Biochemist: The target is the tRNA threonylcarbamoyladenosine biosynthesis protein TsaE, from Pseudomonadota.

Target sequence: MKNIRKRYSNQEVIYNSLDEDQFGALASKIAKEWHFQSKSNLVIGLEGALGSGKTTWVRGMLAGLGYEGRVPSPTYTIVEQYELEGLSVMHLDLYRLPESNRLQERQLSEFEALGVREWMSKDEVWLIGEWPSRSPQFIACVDIWINFEFQESSKRRVILSEATTIGQDFLKLLS

Starting minibinder: SLYFFFLVLARIALKRPELTEEEKEEIAKLIEERAKEYFPDDPDKIEELRKYIEELLEEARKR

Computed backbone of the complex, before any changes:
């Protein structure tokens, strides 16, 4: 199938040799900069092996946006939603969507009844999907890919690449 | 919110001005097909999503 979002990415932003503190601080700094400088919706795809830092990165981003609560992995809930000032964030585990649909339906129906129309009126929404390989509808919409790689001594590499013009604009804010 | 995820994704993707009409139609098809897999026993939700997507596509054409 032709890649609907097939665009040549001429740029990657790469951060090497990040220890645990640097990894979290970087995610926080990036989220602050993006939210401060842009009011656009954003779709982020997270790739990397199990334990490579996907959920930890999201915790750092949310901390940078002012969120102080727990950030659980969305493996069992499928979708975690965060309402911040001027921004709504949806954090998803896209690997398990079919298997947990029944487990989520009752809770989601109540939320849908109470607030779906208000949520649909918001102009700044970030979607952050872990394990997107099984969700072609999500992949087609990704603006920025973030790839996580293990390095020696518990260090990590983070590679950000744009997939759309929106993603390109957000990556330019990091220079 | 799985159904809610499909609504939000459709709104974000289909309102993007840099996408062509063909690209938006292809994304719309992907969203509808995957929603049918996740809500096979809820045809009312599938029809609501389809109508919402159609509205988004028509709004995009007027832009």
């Amino acid at each position: 199938m032709k890649n609907i979002r097939k665009r040549y990415s001429n740029q990657e932003v790469i951060y090497n040799s990040l220890d645990e503190d640097q990894f979290g601080a970087l995610a926080s700094k990036i989220a602050k900069e993006w939210h401060f400088q842009s009011k656009s919706n954003l779709v982020i795809g997270l790739e990397g092996a199990l334990g490579s830092g996907k959920t930890t990165w999201v915790r750092g981003m949310l901390a940078g946006l002012g969120y102080e609560g727990r950030v659980p992995s969305p493996t069992y809930t499928i979708v975690e939603q965060y309402e911040l000032e001027g921004l709504s964030v949806m954090h998803l585990d896209l690997y398990r969507l079919p298997e947990s649909n029944r487990l989520q339906e009752r809770q989601l129906s109540e939320f849908e009844a109470l607030g779906v129309r208000e949520w649909m009126s918001k102009d700044e929404v970030w979607l952050i999907g872990e394990w997107p390989s099984r969700s072609p509808q999500f992949i087609a919409c990704v603006d920025i890919w973030i790839n996580f790689e293990f390095q020696e001594s518990s260090k990590r590499r983070v590679i950000l690449s744009e997939a759309t013009t929106i993603g390109q604009d957000f990556l330019k804010l990091l220079s | 919110s799985l159904y809610f995820f499909f609504l939000v994704l459709a709104r974000i993707a289909l309102k993007r001005p840099e996408l062509t009409e063909e690209e938006k139609e292809e994304i719309a098809k992907l969203i509808e097909e995957r929603a049918k897999e996740y809500f096979p026993d809820d045809p009312d939700k599938i029809e609501e999503l389809r109508k919402y997507i159609e509205e988004l596509l028509e709004e995009a054409r007027k832009r």

Structural biologist: None of these binders has been made or assayed, so all structures and binding effects are predictions.

Biochemist: What does Leu2Pro + Arg34Phe do to the binder?

Structural biologist: Leu2, in helix 1, rests on target Leu97. Arg34, in helix 2, lies against target Pro136 and Gln137 and hydrogen-bonds to the Arg134 backbone. The predicted effect is strongly negative, with no reliable placement on the target. Proline may disturb the helix, and phenylalanine cannot keep that hydrogen bond, but either could be responsible.

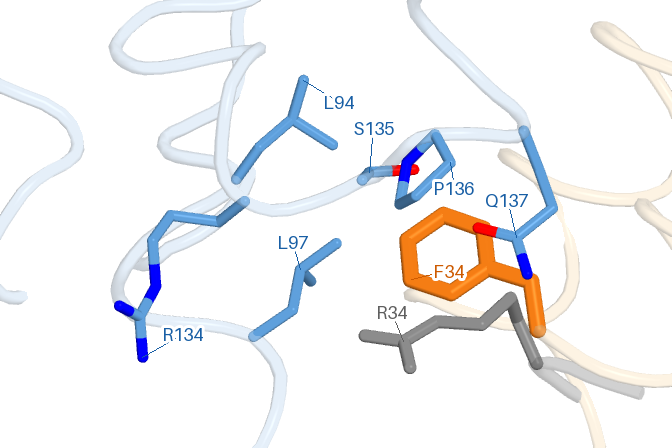
Arg34Phe, with the old side chain gray, the new one orange, and target residues including Arg134, Pro136 and Gln137 blue. The close-ups each come from a single predicted structure, whose polar contacts are dashed; the text follows the consensus of the predictions, so the two can differ.

Biochemist: What about Leu7Glu + Glu18Leu?

Structural biologist: Leu7, in helix 1, touches target Met120, while Glu18, in the following loop, meets target Ile166. The pair is expected to hurt badly, and the bound arrangement is uncertain. A charge against methionine could be costly, as could losing a polar loop residue.

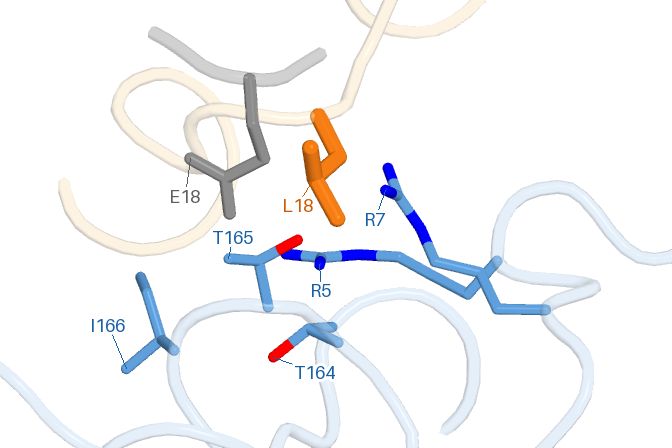
Glu18Leu overlaid on the starting pose, near target Arg7, Thr165 and Ile166.

Biochemist: And Leu9Ala + Arg16His?

Structural biologist: Leu9, in helix 1, contacts target Leu127, Gln137 and Cys141. Loop residue Arg16 forms a salt bridge with target Asp143, bonds to the Cys141 backbone and touches Ile166. The predicted effect is negative, without a trustworthy pose. Alanine probably leaves a gap, and histidine may be too short and weakly charged for the bridge.

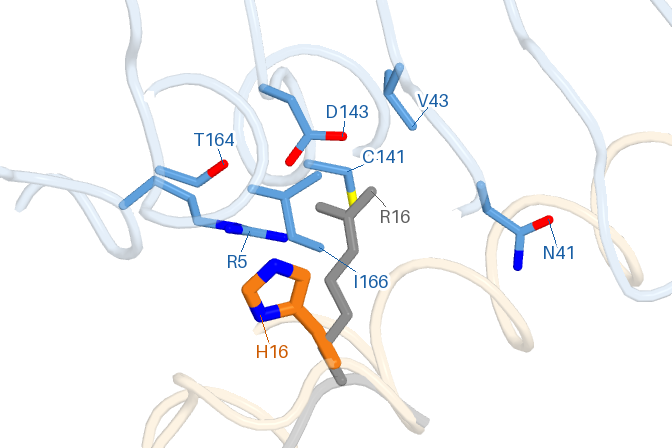
Arg16His overlaid on the starting pose, near target Cys141, Asp143 and Ile166.

Biochemist: How does Phe4Leu fare?

Structural biologist: Phe4, in helix 1, sits against target Val116. This mutation is expected to help, so the mutant becomes the parent, the design that further mutations build on. Leucine keeps that contact and adds target Met90 and Trp119, suggesting that it fits this hydrophobic patch better than a rigid ring.

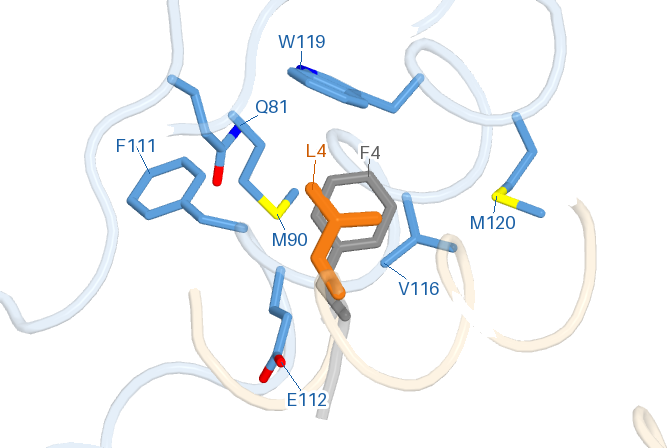
Phe4Leu among target Met90, Val116 and Trp119.

Biochemist: What happens with Arg16Lys + Arg34Asp?

Structural biologist: Arg16 still engages target Cys141, Asp143 and Ile166, and Arg34 target Arg134, Pro136 and Gln137. The predicted effect is positive, and both carry forward. Lys16 preserves the salt bridge and backbone bond, while Asp34 hydrogen-bonds to target Gln137. Binder Glu18 gains target Thr164 and Thr165, though helix 1 loses some packing. The new polar contacts may outweigh that loss, but neither mutation can be credited alone.

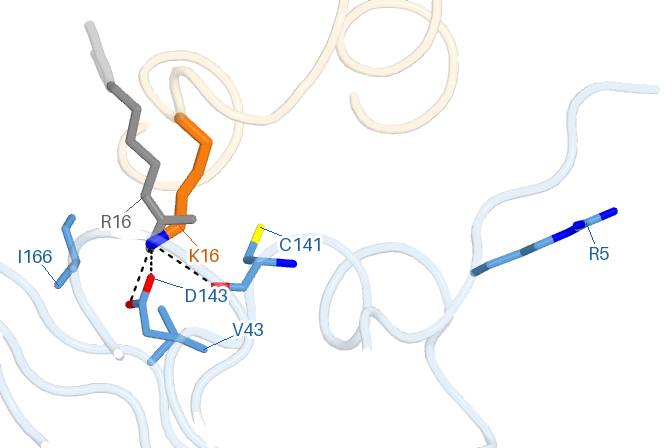
Arg16Lys beside target Cys141 and Asp143.

Biochemist: What does Leu30Ser do?

Structural biologist: Leu30, in helix 2, covers target Pro136 and Gln137. Serine is expected to hurt. It hydrogen-bonds to target Gln137 and touches Met1, but that apparently cannot replace a nonpolar side chain over the proline ring.

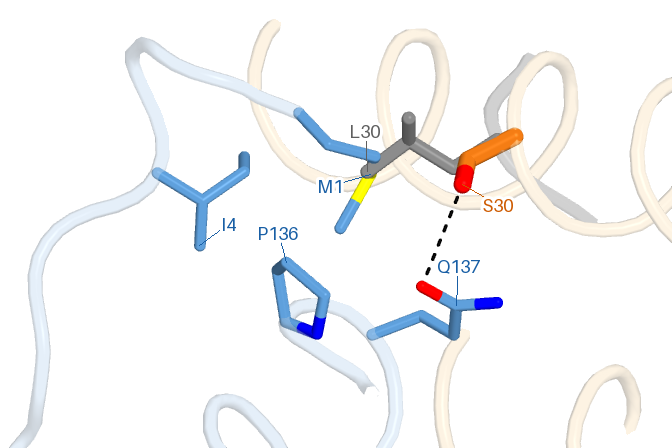
Leu30Ser with target Met1, Pro136 and Gln137.

Biochemist: How about Ala13Glu + Leu19Thr?

Structural biologist: Ala13, in helix 1, grazes target Cys141, and loop residue Leu19 brushes target Arg7 and Ala140. The predicted effect is strongly negative, and no dependable complex emerges. Such light contacts explain little, although glutamate may be too large or too charged for alanine's place.

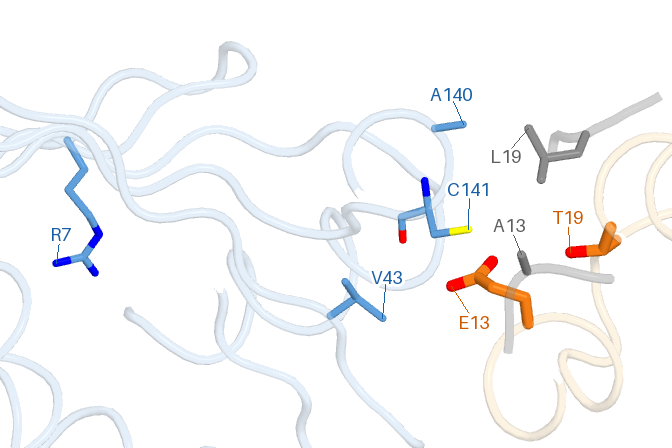
Ala13Glu + Leu19Thr near target Arg7, Ala140 and Cys141.

Biochemist: And Leu30Met + Glu37Lys + Tyr52Phe?

Structural biologist: Leu30 lies on target Pro136 and Gln137, Glu37 in helix 2 has no lasting partner, and Tyr52 in helix 3 meets target Met120. The predicted effect is about neutral, so the parent stays. Met30 and Phe52 keep those contacts, and Lys37 bonds to the target's Pro98 backbone. Contacts lost elsewhere, with target Leu94 and Ile4, may offset that gain.

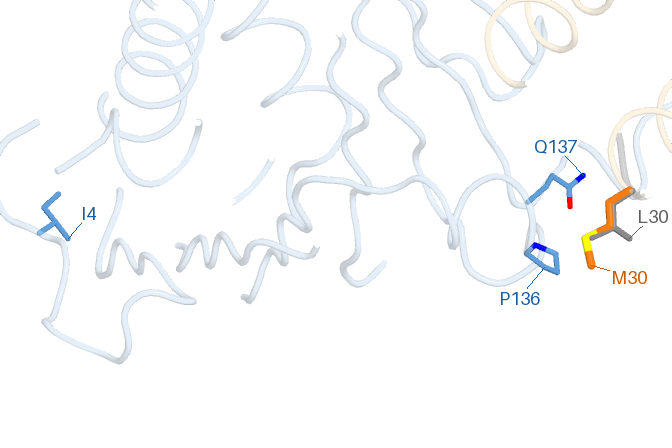
Leu30Met beside target Ile4, Pro136 and Gln137.

Biochemist: What comes of Glu18Asp + Ile27Val?

Structural biologist: Glu18 touches target Thr164 and hydrogen-bonds with Arg7 and Thr165. Ile27, in helix 2, contacts target Ile4, Gln137 and Ala140. Together the mutations are expected to help, giving a new parent. Asp18 bonds to both the backbone and side chain of target Thr165, while Val27 keeps only Gln137. The shorter acid may suit that target loop, though its contribution is not isolated.

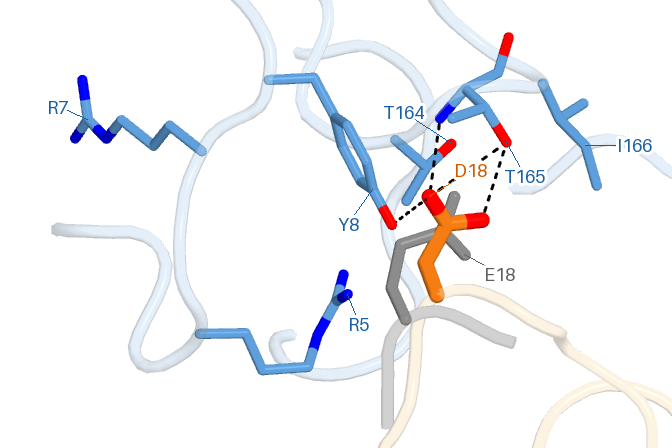
Glu18Asp with target Arg7, Thr164 and Thr165.

Biochemist: What about Tyr38Phe?

Structural biologist: Tyr38, at the end of helix 2, leans on target Leu97, Pro98 and Asn101. Little change is expected, and tyrosine stays. Phenylalanine touches target Leu97 and Leu103, so the hydroxyl seems dispensable.

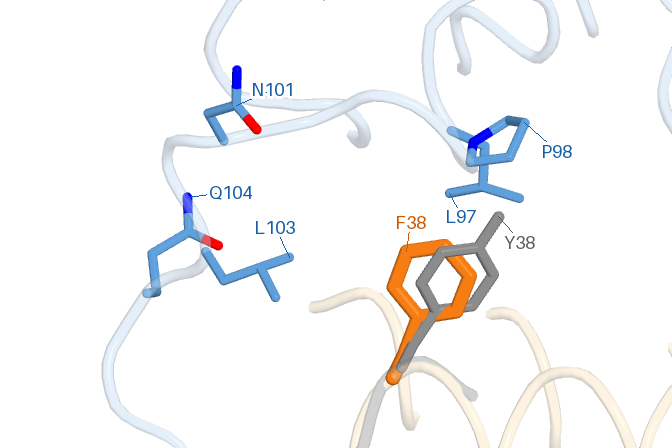
Tyr38Phe near target Leu97, Pro98, Asn101 and Leu103.

Biochemist: How does Leu4Phe + Leu19Phe + Lys36Glu compare?

Structural biologist: Leu4 contacts target Met90, Val116 and Trp119, Leu19 now meets target Arg5 and Ala140, and Lys36 in helix 2 has no stable partner. This mutant is expected to hurt greatly. Phe4 keeps its neighbours and adds target Gln81, which loses its hydrogen bond to binder Ser1. Phe19 shifts to target Cys141, and Glu36 remains free. Undoing Phe4Leu probably contributes, but the other mutations may too.

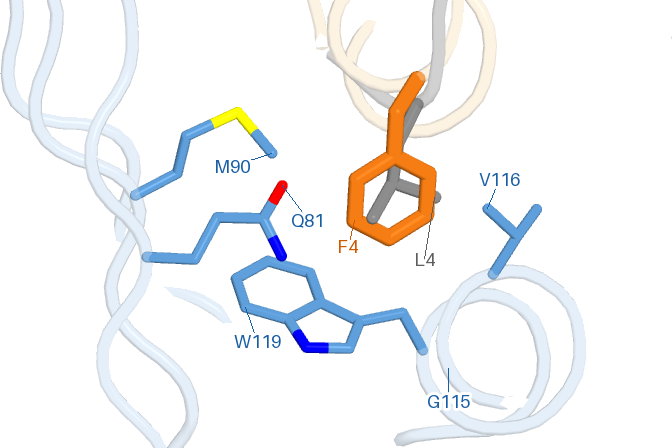
Leu4Phe among target Gln81, Met90, Val116 and Trp119.

Biochemist: And Asp42Asn + Ala60Asp?

Structural biologist: Neither Asp42, in the second loop, nor Ala60, in helix 3, consistently touches the target. The predicted effect is roughly neutral, and neither is kept. Asn42 skims target Arg106 and Leu108, while Asp60 stays clear. Added packing elsewhere, on target Leu108 and Val43, brings no evident benefit.

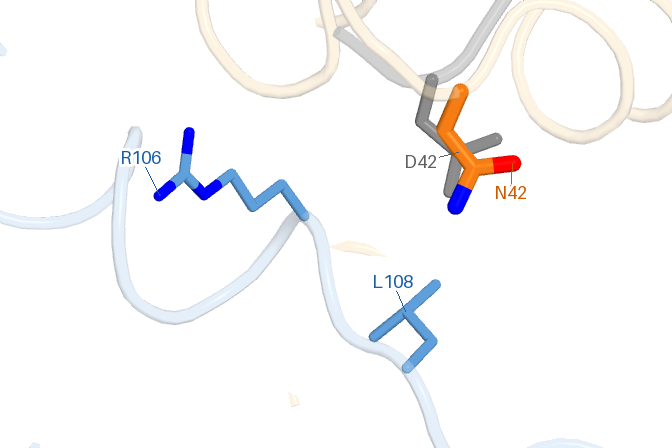
Asp42Asn near target Arg106 and Leu108.

Biochemist: What does Asp42Asn do alone?

Structural biologist: Replacing that unengaged aspartate is expected to neither help nor hurt, leaving the parent unchanged. Asparagine only grazes target Glu105, so the position is probably too peripheral to matter much.

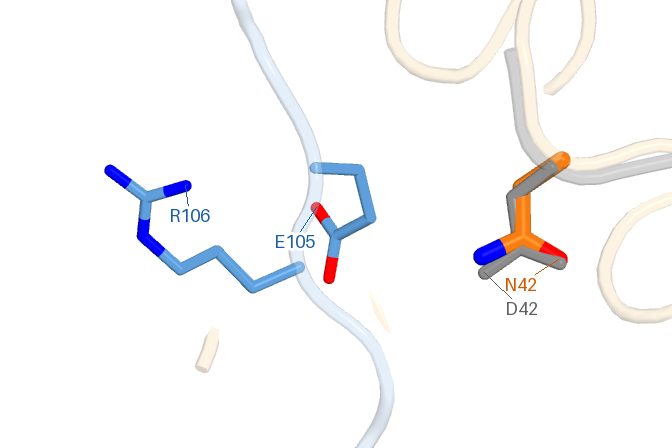
Asp42Asn near target Glu105 and Arg106.

Biochemist: What about Glu37Arg + Asp42Asn + Lys45Leu?

Structural biologist: Of these, only Lys45, in helix 3, has a steady contact, a salt bridge with target Glu112. The predicted effect is positive, and this becomes the parent. Leu45 settles against target Leu108, as does binder Tyr3. Arg37 brushes target Pro98 and Asn101, and Asn42 target Arg106 and Gln107. Nonpolar packing may be worth more than the bridge here. Asp42Asn is neutral alone, which points toward the other mutations without separating them.

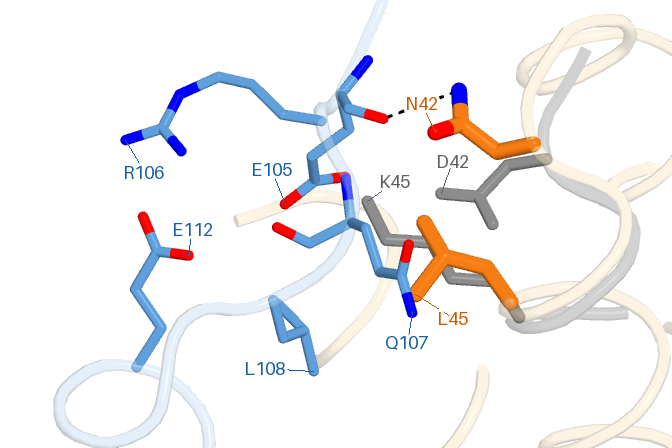
Lys45Leu + Asp42Asn with target Arg106, Gln107, Leu108 and Glu112.

Biochemist: What happens with Leu9Lys + Ala13Gly + Asn42Asp?

Structural biologist: Leu9 nestles against target Gln137, Phe138 and Cys141. Ala13 lightly touches target Cys141, and Asn42 target Arg106 and Gln107. The predicted effect is strongly negative, with no convincing bound structure. Lysine probably brings charge into a hydrophobic site, and glycine may loosen helix 1.

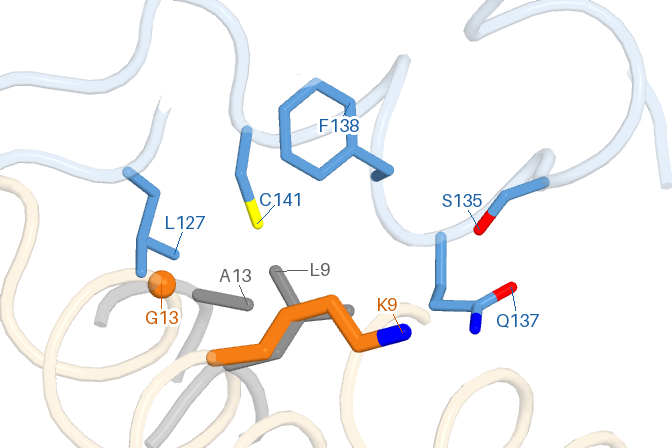
Leu9Lys + Ala13Gly near target Gln137, Phe138 and Cys141.

Biochemist: And Tyr3Ser + Leu4Tyr?

Structural biologist: In helix 1, Tyr3 rests on target Leu108, and Leu4 on target Met90, Val116 and Trp119. The pair is expected to hurt. Both new residues touch target Phe111, but Tyr4 loses Val116, and neither Ser3 nor binder Leu45 reaches target Leu108. Binder Phe5 also loses target Leu94. A ring at position 4 may again fit poorly, although shrinking Tyr3 could matter as much.

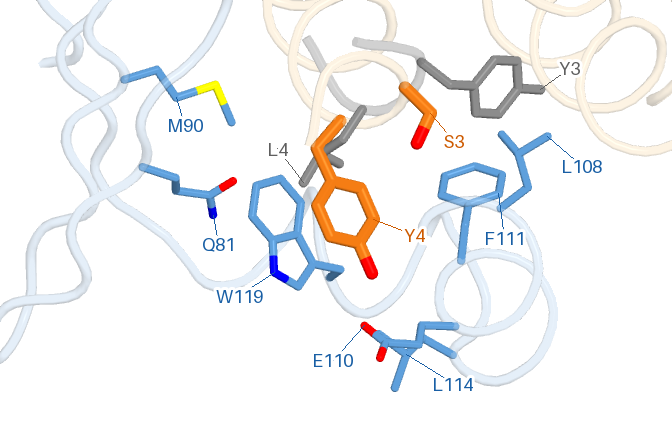
Tyr3Ser + Leu4Tyr with target Met90, Leu108, Phe111 and Trp119.

Biochemist: Which design comes out best overall?

Structural biologist: The one carrying Phe4Leu + Arg16Lys + Glu18Asp + Ile27Val + Arg34Asp + Glu37Arg + Asp42Asn + Lys45Leu. Relative to the start, the predicted effect is strongly positive, and the interface is modelled with confidence.

Its sequence: SLYLFFLVLARIALKKPDLTEEEKEEVAKLIEEDAKRYFPDNPDLIEELRKYIEELLEEARKR

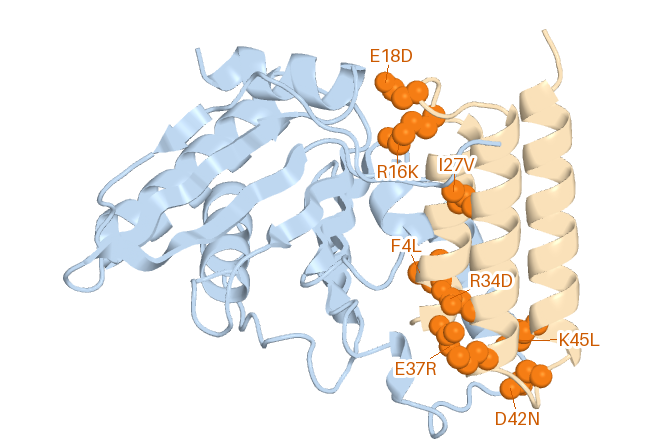
The final complex, with the target pale blue, the binder pale orange and the mutated side chains as orange spheres.

Biochemist: So what does this target want from a binder?

Structural biologist: The predictions favor a hydrophobic face on helix 1. Binder Leu4 meets target Met90, Val116 and Trp119, and is the only gain traced to a single mutation. Binder Phe5, Leu7, Val8, Leu9 and Ile12 extend that face over target Leu92, Met120, Leu127, Phe138 and Cys141.

Around it, they favor a long, positively charged side chain at binder position 16 for target Asp143, and short hydrogen-bonding ones at 18 and 34 for target Thr165 and Gln137. Nonpolar side chains suit position 30, over target Pro136, and apparently 45, against target Leu108. Positions 38 and 42 tolerate conservative changes.

They disfavor aromatic rings at position 4 and serine at 30. Less certainly, because these mutations come in combinations, they also argue against charge at 7, 9 or 13, shrinking Leu9, replacing Leu19, and putting proline or glycine in helix 1.